# Binding an Arginine-Rich Helix and Strand: Variants of a Nanobody

The target was an ABM domain-containing protein from bacteria. The site considered here joins a helix face to the edge of a strand, and its chemistry is mixed. Phe66, Leu71, Trp78, Leu88 and Ile90 offer greasy and aromatic surface, while Arg59, Arg67, Arg75, Arg86 and Lys87 crowd it with positive charge. A binder has to cover the first group without leaving the second unanswered. The binder was a nanobody, a single antibody domain that reaches its target mainly through three loops, CDR1 to CDR3. All structures and rankings below were computed; nothing was measured in an assay.

Residues are numbered sequentially along each chain as shown.

Target sequence: MILVLGTVRLAPDNLERARAAMDAVISASRAEDGCIAYSYAQDVLDPTIVHVVEKWRDRETLDAHFRTPHLQEWRATWDDIGITDRKLTIFDIDEGSPI

Starting nanobody, the first running best: QVQLQESGGGLVQAGGSLRLSCAASRSLDGVIMMNWYRQPPGMQRELVATIYKDGETKYADSVKGRFTISRDRARNTVYLQMNSLKPEDTGVYYCNADIYEESTNELLDYWGQGTQVTVSS

Modelled complex:
């Protein structure tokens, strides 16, 4: 199982302008085969930070995600919305245990 | 770090041709995909062409049959051959690379500074 984890920077005033584009990419990505989780979350203490959390069944399904039209359309919006400082890391994980 | 530098932009008459180049500061072997985007005056940036690691290519409908993306791994360079240029092709063209860095497990994206293409009638 693959975890993608990281952050982007987005001015809080731009979050409402970005919401429709975020809805489009999140909704389409959640419908992909092998997408287990796909979420953007604003940090409660630093509203300029948006946390990115993705979970994928395997590397093959993550690689297929990179080829989707909805991801390319999302990338095209970044300059207009003002997304900067994108840093994501891939982890190989197991399913984990409930606490 | 990867640096991307575009070149080959300029002023050309409609029906003419240009070849854009995007030189990368290091090997392209680890790149997931290379993209050309363009931004027409006063408009949103749009995807023009993609070349994937395996050599598969994709194009925007507006440029199919006129533009060709290619790469030279020995020169760490990606090209955009633009034929039968139209005034609608005017804009700033950006090279973009999507990279998986194995040493850090990071997903990274890099953008060039852009090169101006102006197509006059």
């Amino acid at each position: 199982m693959i975890l993608v984890l990281g952050t982007v920077r987005l001015a809080p005033d731009n979050l409402e302008r970005a919401r429709a584009a975020m809805d489009a990419v999140i909704s389409a990505s959640r419908a992909e085969d092998g997408c287990i989780a796909y979420s953007y979350a604003q940090d409660v203490l630093d509203p300029t930070i948006v946390h990115v959390v993705e979970k994928w069944r395997d590397r093959e399904t993550l690689d297929a995600h990179f080829r989707t039209p909805h991801l390319q359309e999302w990338r095209a919006t970044w300059d207009d919305i003002g997304i900067t400082d994108r840093k994501l890391t891939i982890f190989d994980i197991d399913e984990g245990s409930p606490i | 770090q990867v640096q991307l530098q575009e070149s080959g932009g300029g002023l050309v008459q409609a029906g003419g041709s240009l070849r854009l180049s995007c030189a990368a500061s290091r090997s392209l072997d680890g790149v997931i995909m290379m993209n050309w985007y363009r931004q027409p005056p006063g408009m949103q940036r749009e995807l023009v062409a993609t070349i994937y690691k395996d050599g598969e290519t994709k194009y925007a409908d507006s440029v199919k049959g006129r533009f060709t993306i290619s790469r030279d791994r020995a020169r760490n360079t990606v090209y955009l051959q633009m034929n039968s240029l139209k005034p609608e092709d005017t804009g700033v063209y950006y090279c973009n690379a999507d990279i998986y860095e194995e040493s850090t497990n990071e997903l990274l994206d890099y953008w060039g500074q852009g090169t101006q293409v102006t197509v006059s009638s």

## 1. Asn35 to Asp and Lys58 to Asp

With Asn35 to Asp in CDR1 and Lys58 to Asp in CDR2, the binder likely ranked below the running best. Asn35 had only grazed the target's Gln72, and Asp35 did the same. Lys58 had lightly met the target's Arg67, whereas Asp58 made no lasting contact. An acid near an arginine can help, but here no salt bridge formed. The contacts don't explain the drop or divide it between the mutations, and the starting design stayed in place.

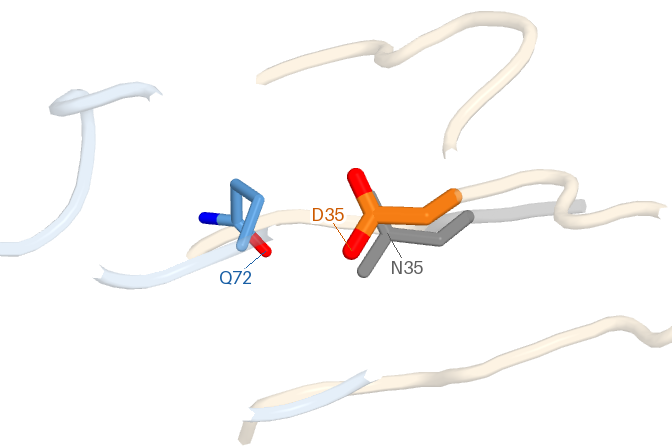
Asn35 to Asp in the binder, near target Gln72, with the old side chain in gray, the new one in orange and the target's residue in blue. The close-ups each come from a single predicted structure, whose polar contacts are dashed; some don't hold up in repeat predictions, and the text doesn't count them.

## 2. Lys53 to Tyr

The predicted affinity of the Lys53 to Tyr variant decreased. Lys53, in CDR2, had no steady partner on the target. Tyr53 brushed against Arg67, a contact too slight to suggest much gain. Nothing in the contacts accounts for the loss, and the running best was unchanged.

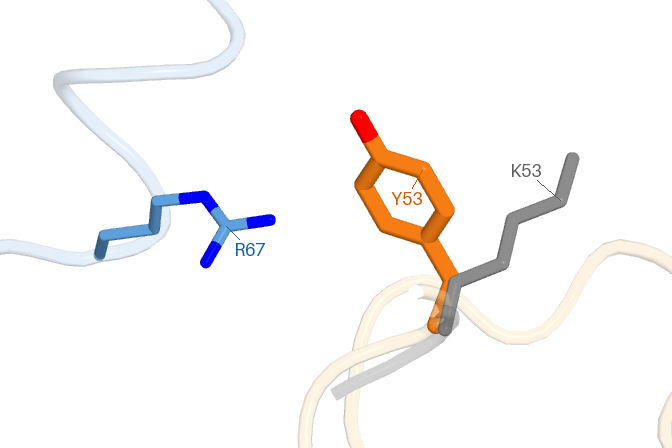
Lys53 to Tyr in the binder, near target Arg67.

## 3. Met33 to Ile and Asp54 to Tyr

Per the model, Met33 to Ile in CDR1 with Asp54 to Tyr in CDR2 probably lowered affinity by a large margin. Met33 had rested against the target's Gln72, and Asp54 had formed a salt bridge with Arg67. The variant's placement was too uncertain for its new contacts to be read. Replacing an acid that faced an arginine with a neutral ring may have contributed, but the pair can't be separated. The starting design remained the running best.

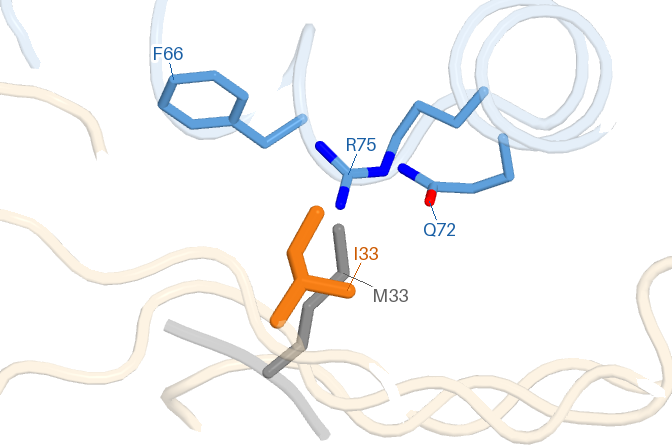
Met33 to Ile in the binder, near target Phe66, Gln72 and Arg75.

## 4. Leu107 to Lys

With Leu107 to Lys in CDR3, the binder likely ranked far below the running best. Leu107 had sat against the target's Phe66, Leu88 and Ile90, while its backbone hydrogen-bonded to the backbone of Leu88. The model gave no reliable placement for the lysine variant. A plausible reason is that a charged side chain suits this greasy surface poorly. The mutation was not kept.

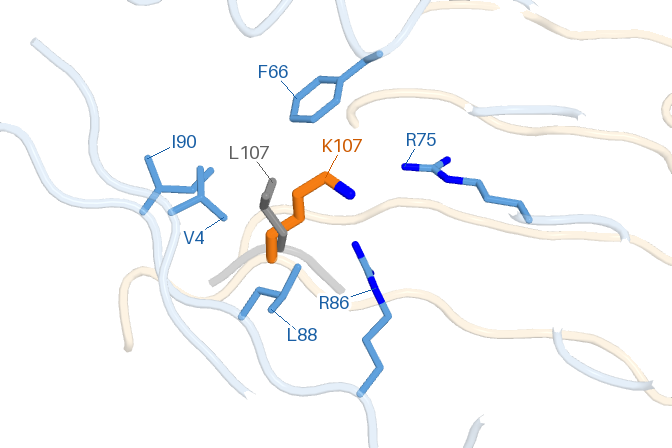
Leu107 to Lys in the binder, near target Val4, Phe66, Arg75, Arg86, Leu88 and Ile90.

## 5. Asp109 to Ala

The predicted affinity of the Asp109 to Ala variant decreased. Asp109, in CDR3, had touched the target's Trp78 and formed a salt bridge with Arg86. Ala109 still touched Trp78, but the salt bridge was gone. Alanine removed charge and polarity together, so either loss might have mattered. The starting design was retained.

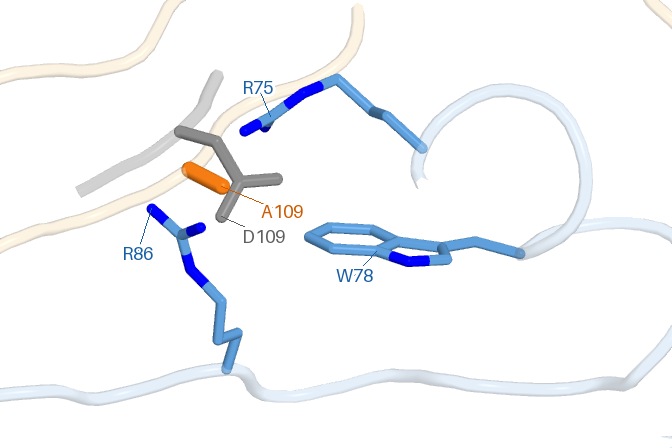
Asp109 to Ala in the binder, near target Arg75, Trp78 and Arg86.

## 6. Tyr52 to Phe and Asn105 to Gly

Per the model, Tyr52 to Phe in CDR2 with Asn105 to Gly in CDR3 probably lowered affinity. The listed contacts survived: residue 52 still lay against the target's Arg67, and the backbone of residue 105 still hydrogen-bonded to that of Ile90. Lys58 even gained a hydrogen bond to the backbone of Arg67, and Asn96 gained one to Arg75. Contacts therefore don't explain the result. Glycine's added flexibility is one possible cost, but this variant did not isolate it. The running best stood.

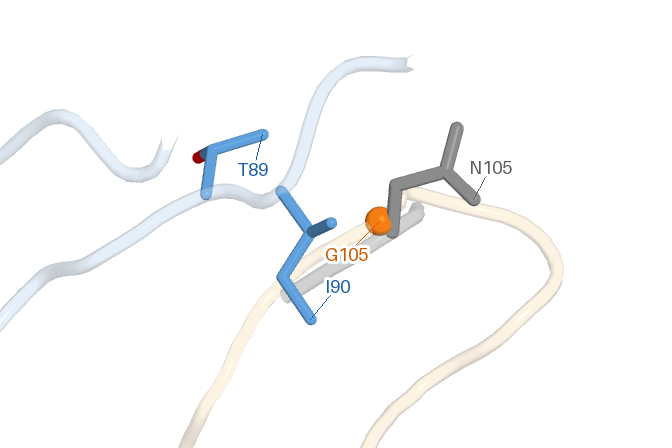
Asn105 to Gly in the binder, near target Thr89 and Ile90.

## 7. Asp54 to Asn

With Asp54 to Asn, the binder likely ranked far below the running best. This mutation tested position 54 alone. Asp54 had held the target's Arg67 through a salt bridge; Asn54, similar in size but neutral, only skimmed it. Glu56 also lost its salt bridge with Arg67, and Tyr37 lost its hydrogen bond to Gln72. The likely reason is the missing negative charge opposite Arg67. Asp54 was kept.

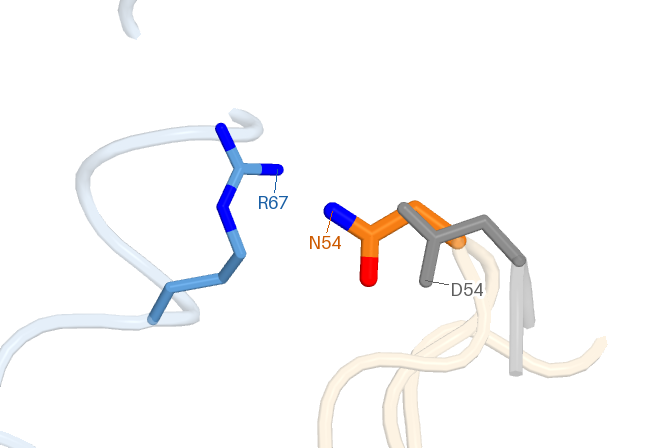
Asp54 to Asn in the binder, near target Arg67.

## 8. Tyr52 to Asn and Asp109 to Gly

The predicted affinity of the variant with Tyr52 to Asn and Asp109 to Gly decreased sharply. Tyr52 had covered the target's Arg67, while Asp109 had met Trp78 and paired with Arg86. No trustworthy placement emerged for the variant. Both mutations removed side-chain bulk, which may have cost contact, but their shares can't be told apart. The starting design carried on.

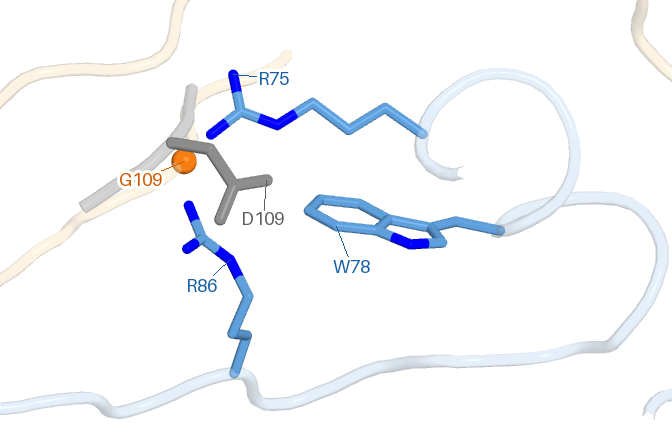
Asp109 to Gly in the binder, near target Arg75, Trp78 and Arg86.

## 9. Asp109 to Asn

Per the model, Asp109 to Asn probably boosted affinity for the target. Asn109 gave up the salt bridge with Arg86 but stayed against Trp78. Elsewhere, Thr50 gained a hydrogen bond to Gln72 and Leu107 reached Val4, while Met33 and Tyr37 lost their contacts with Gln72. These mixed changes don't clearly explain the gain. Unlike alanine, asparagine kept a polar group at this position, which may have helped. The variant with Asn109 became the running best.

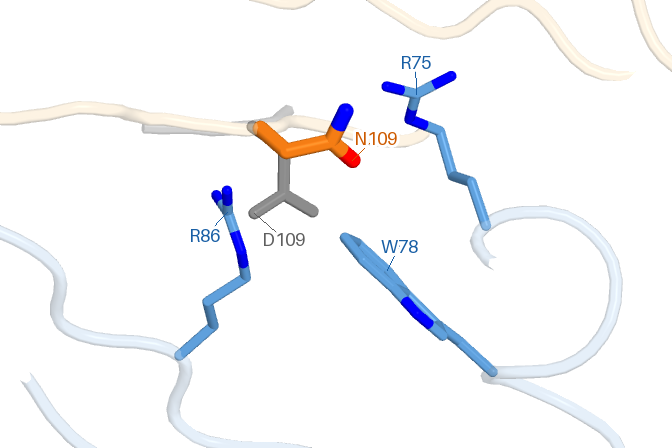
Asp109 to Asn in the binder, near target Arg75, Trp78 and Arg86.

## 10. Met33 to Phe

With Met33 to Phe, the binder likely ranked below the running best. Met33 now lay against the target's Phe66; Phe33 touched both Phe66 and Gln72. Asn35 gained a hydrogen bond to Gln72, but Thr50 lost its own, and Leu107 moved off Val4. The larger ring made more contact itself, so any cost may lie in those shifts elsewhere. Met33 was retained alongside Asn109.

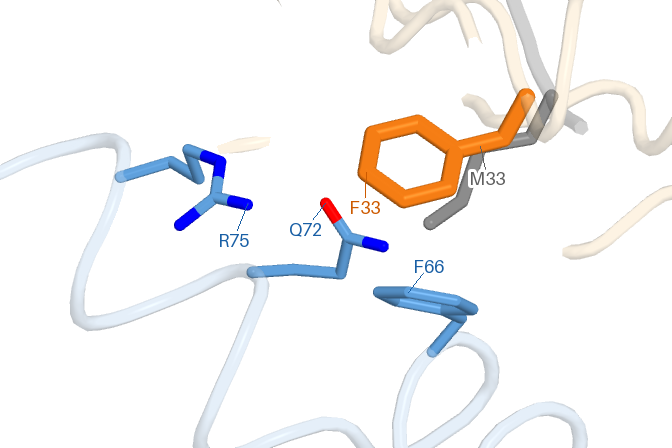
Met33 to Phe in the binder, near target Phe66, Gln72 and Arg75.

## 11. Tyr52 to Phe

The predicted affinity of the Tyr52 to Phe variant was maintained. Both side chains lay against the target's Arg67, and the two differ only by a hydroxyl group. That group had no recorded contact with the target, so its loss plausibly mattered little. With no predicted gain, the mutation was not carried forward.

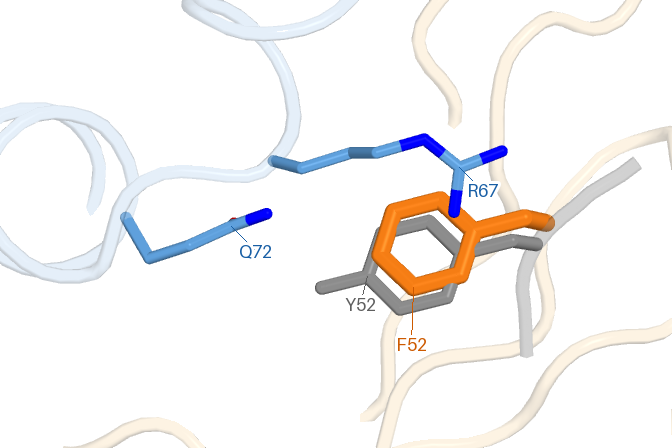
Tyr52 to Phe in the binder, near target Arg67 and Gln72.

## 12. Leu108 to Phe

Per the model, Leu108 to Phe in CDR3 probably did not alter affinity for the target. Leucine and phenylalanine alike made only marginal contact with Arg86, which fits the flat result. Leu107 lost its contact with Val4, without any clear predicted penalty. The running best kept Leu108.

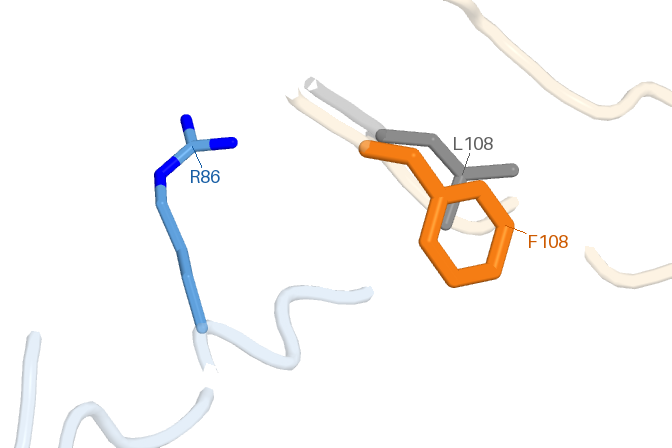
Leu108 to Phe in the binder, near target Arg86.

## 13. Met33 to Trp and Leu107 to Trp

With Met33 to Trp and Leu107 to Trp, the binder likely ranked far below the running best. Met33 had met the target's Phe66. Leu107 had touched Val4, Phe66 and Ile90, with its backbone hydrogen-bonded to Arg86 and to the backbone of Leu88. The variant could not be placed with confidence. Two bulky tryptophans may have been too large for the space, though neither was tested alone. Both original residues stayed.

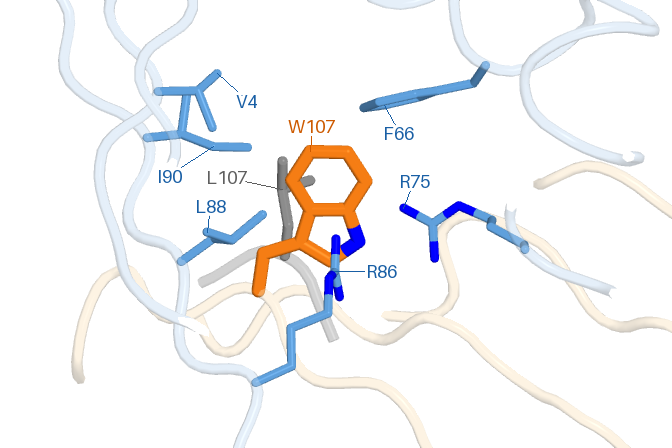
Leu107 to Trp in the binder, near target Val4, Phe66, Arg75, Arg86, Leu88 and Ile90.

## 14. Asp98 to Leu

The predicted affinity of the Asp98 to Leu variant decreased. Asp98, in CDR3, had formed a salt bridge with the target's Arg75; Leu98 turned to Phe66 instead. Met33 shifted from Phe66 to Gln72 and Arg75, and Asn35 gained a hydrogen bond to Gln72. Tyr37 left Arg75, and Leu107 left Val4. With Asn109 also neutral, Arg75 had no recorded acidic partner, a likely cost. The running best kept Asp98 and Asn109.

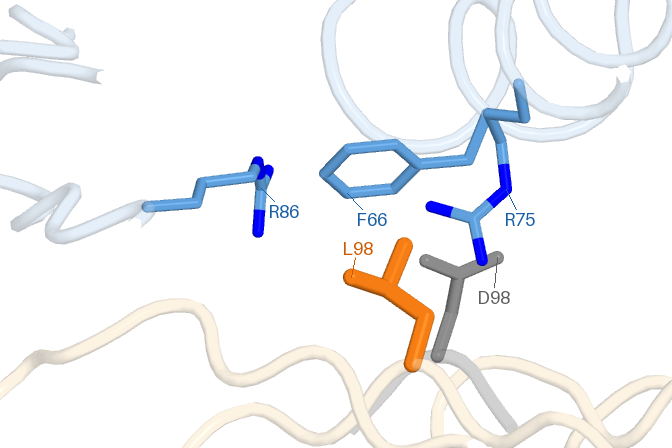
Asp98 to Leu in the binder, near target Phe66, Arg75 and Arg86.

## 15. Leu108 to Arg

Per the model, Leu108 to Arg probably lowered affinity for the target. Where Leu108 had lightly met Arg86, Arg108 lay against Lys87, placing two positive charges close together. Repulsion between them is the likely reason. Thr50 also lost its hydrogen bond to Gln72 and Leu107 its contact with Val4, although Tyr37 gained a hydrogen bond to Gln72. Leu108 remained.

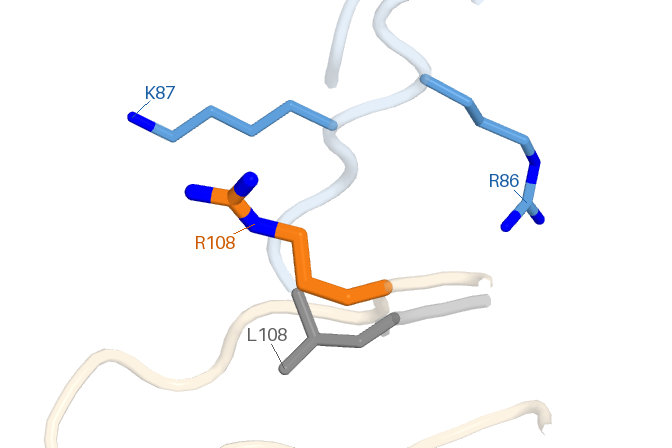
Leu108 to Arg in the binder, near target Arg86 and Lys87.

## 16. Asn96 to Asp

With Asn96 to Asp in CDR3, the binder likely ranked below the running best. Both side chains made only faint contact with the target's Arg75, and the new acid formed no recorded salt bridge. Tyr52 gained a hydrogen bond to the backbone of Arg67, but Tyr37 and Trp111 lost contact with Arg75, and Leu107 with Val4. Those losses may outweigh the gain. Asn96 was kept.

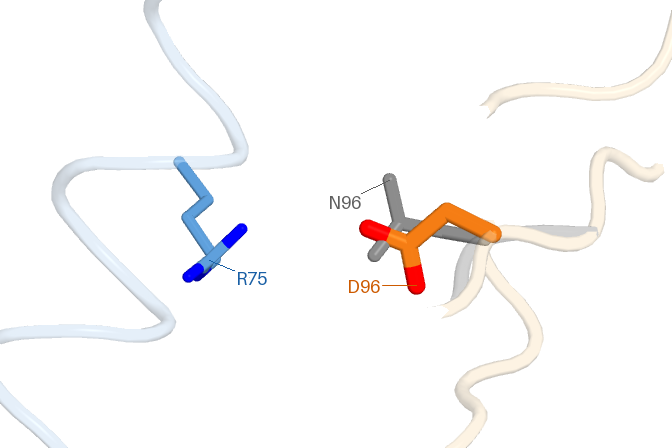
Asn96 to Asp in the binder, near target Arg75.

## 17. Asp98 to Leu and Asn109 to Asp

The predicted affinity of the variant with Asp98 to Leu and Asn109 to Asp increased. Leu98 again met Phe66, while Asp109 touched Trp78 and formed salt bridges with both Arg75 and Arg86. Met33 exchanged Phe66 for Gln72 and Arg75, and Asn35 gained a hydrogen bond to Gln72. Tyr37 lost a hydrogen bond to the backbone of Gln72, and Leu107 lost Val4. Leu98 beside Asn109 had ranked lower, so the gain appears to depend on the acid at 109, which could answer Arg75 in place of Asp98. The running best now carried Leu98 and Asp109.

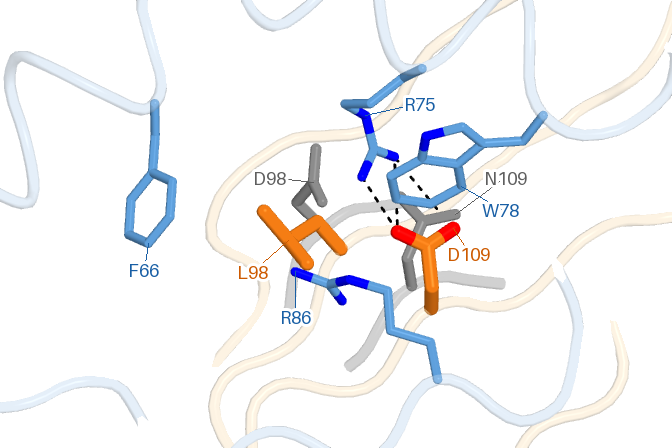
Asp98 to Leu and Asn109 to Asp in the binder, near target Phe66, Arg75, Trp78 and Arg86.

## 18. Leu107 to Asp and Asp109 to Phe

Per the model, Leu107 to Asp with Asp109 to Phe probably lowered affinity by a large margin. Leu107 had covered Phe66 and Ile90, with a backbone hydrogen bond to the backbone of Leu88; Asp109 had paired with Arg75 and Arg86 and touched Trp78. The variant had no dependable placement. The mutations put a charge where greasy contact had been and removed one that faced two arginines, a plausible double cost. Neither was kept.

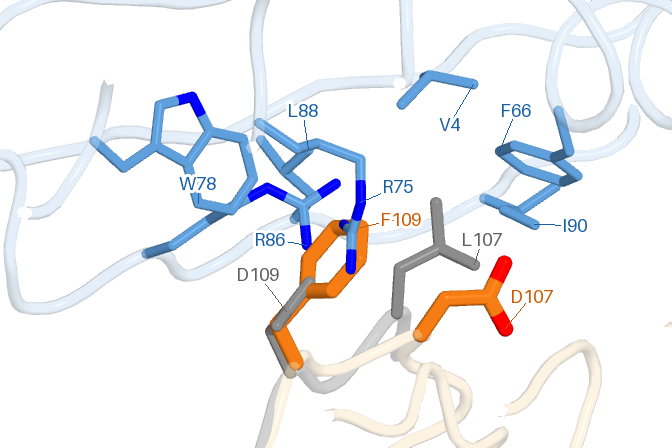
Leu107 to Asp and Asp109 to Phe in the binder, laid onto the earlier design's pose, near target Val4, Phe66, Arg75, Trp78, Arg86, Leu88 and Ile90.

## 19. Met33 to Phe, with Leu98 and Asp109

With Met33 to Phe, the binder likely ranked above the running best. Met33 had touched Gln72 and Arg75; Phe33 touched those two plus Phe66 and Leu71. Tyr37 gained a hydrogen bond to the backbone of Gln72, and Asp109 came into contact with Arg86. The broader greasy and aromatic contact probably helped. The same mutation had ranked lower beside Asp98 and Asn109, so its predicted value depended on its neighbors. Phe33 was carried forward.

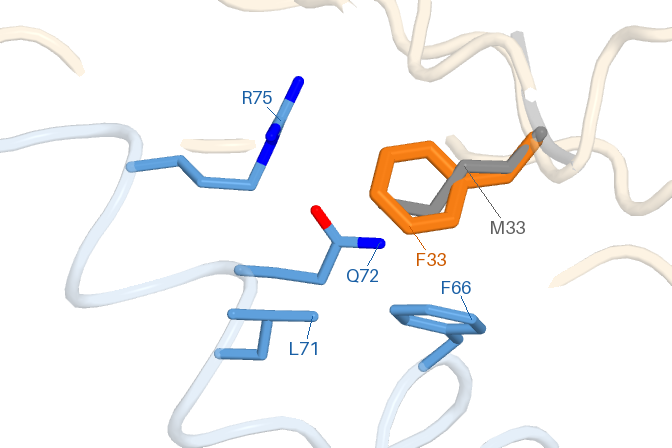
Met33 to Phe in the binder, near target Phe66, Leu71, Gln72 and Arg75.

## The final design

The last variant was the overall best, predicted to rank far above the starting nanobody. It differed from the start at just two positions, Phe33 and Leu98, since Asp109 had returned to its original identity. Its modelled interface was confident.

Final nanobody: QVQLQESGGGLVQAGGSLRLSCAASRSLDGVIFMNWYRQPPGMQRELVATIYKDGETKYADSVKGRFTISRDRARNTVYLQMNSLKPEDTGVYYCNALIYEESTNELLDYWGQGTQVTVSS

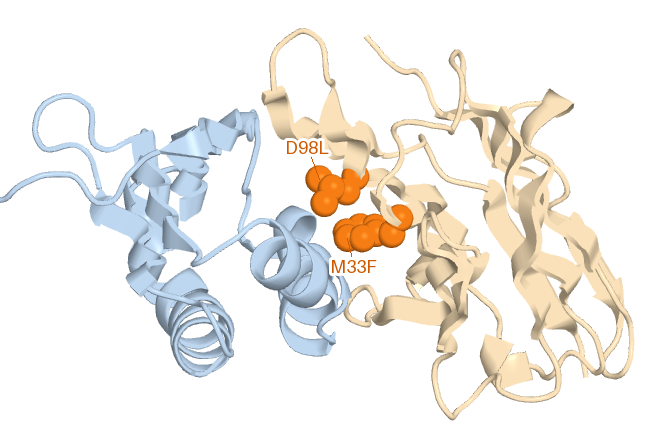
The whole final complex, with the target in pale blue, the binder in pale orange and the side chains that differ from the start as orange spheres.

## What this target wants from a binder

The predictions favored a greasy center with acids placed around it. At position 107, leucine covered Phe66, Leu88 and Ile90; lysine ranked far lower, as did the pairs that included tryptophan or aspartate there. At 33, phenylalanine helped beside Leu98 and Asp109 but not beside Asp98 and Asn109. Leu98 likewise paid off only with Asp109.

Acids mattered most where they met arginines. Asp54 answered Arg67, and even the neutral look-alike asparagine was predicted to cost a great deal. Asp109 answered Arg75 and Arg86 in the final design, yet Asn109 ranked higher while Asp98 was present, so the best residue at 109 depended on 98. Alanine there ranked lower. More acid was not automatically better, as Asn96 to Asp showed.

At 52, an aromatic ring against Arg67 seemed sufficient, with or without the hydroxyl. Position 108 tolerated leucine or phenylalanine, but an arginine near Lys87 was unfavorable. For this site, the predictions favor keeping Leu107 and Asp54, avoiding added positive charge at 107 and 108, and judging 33, 98 and 109 together.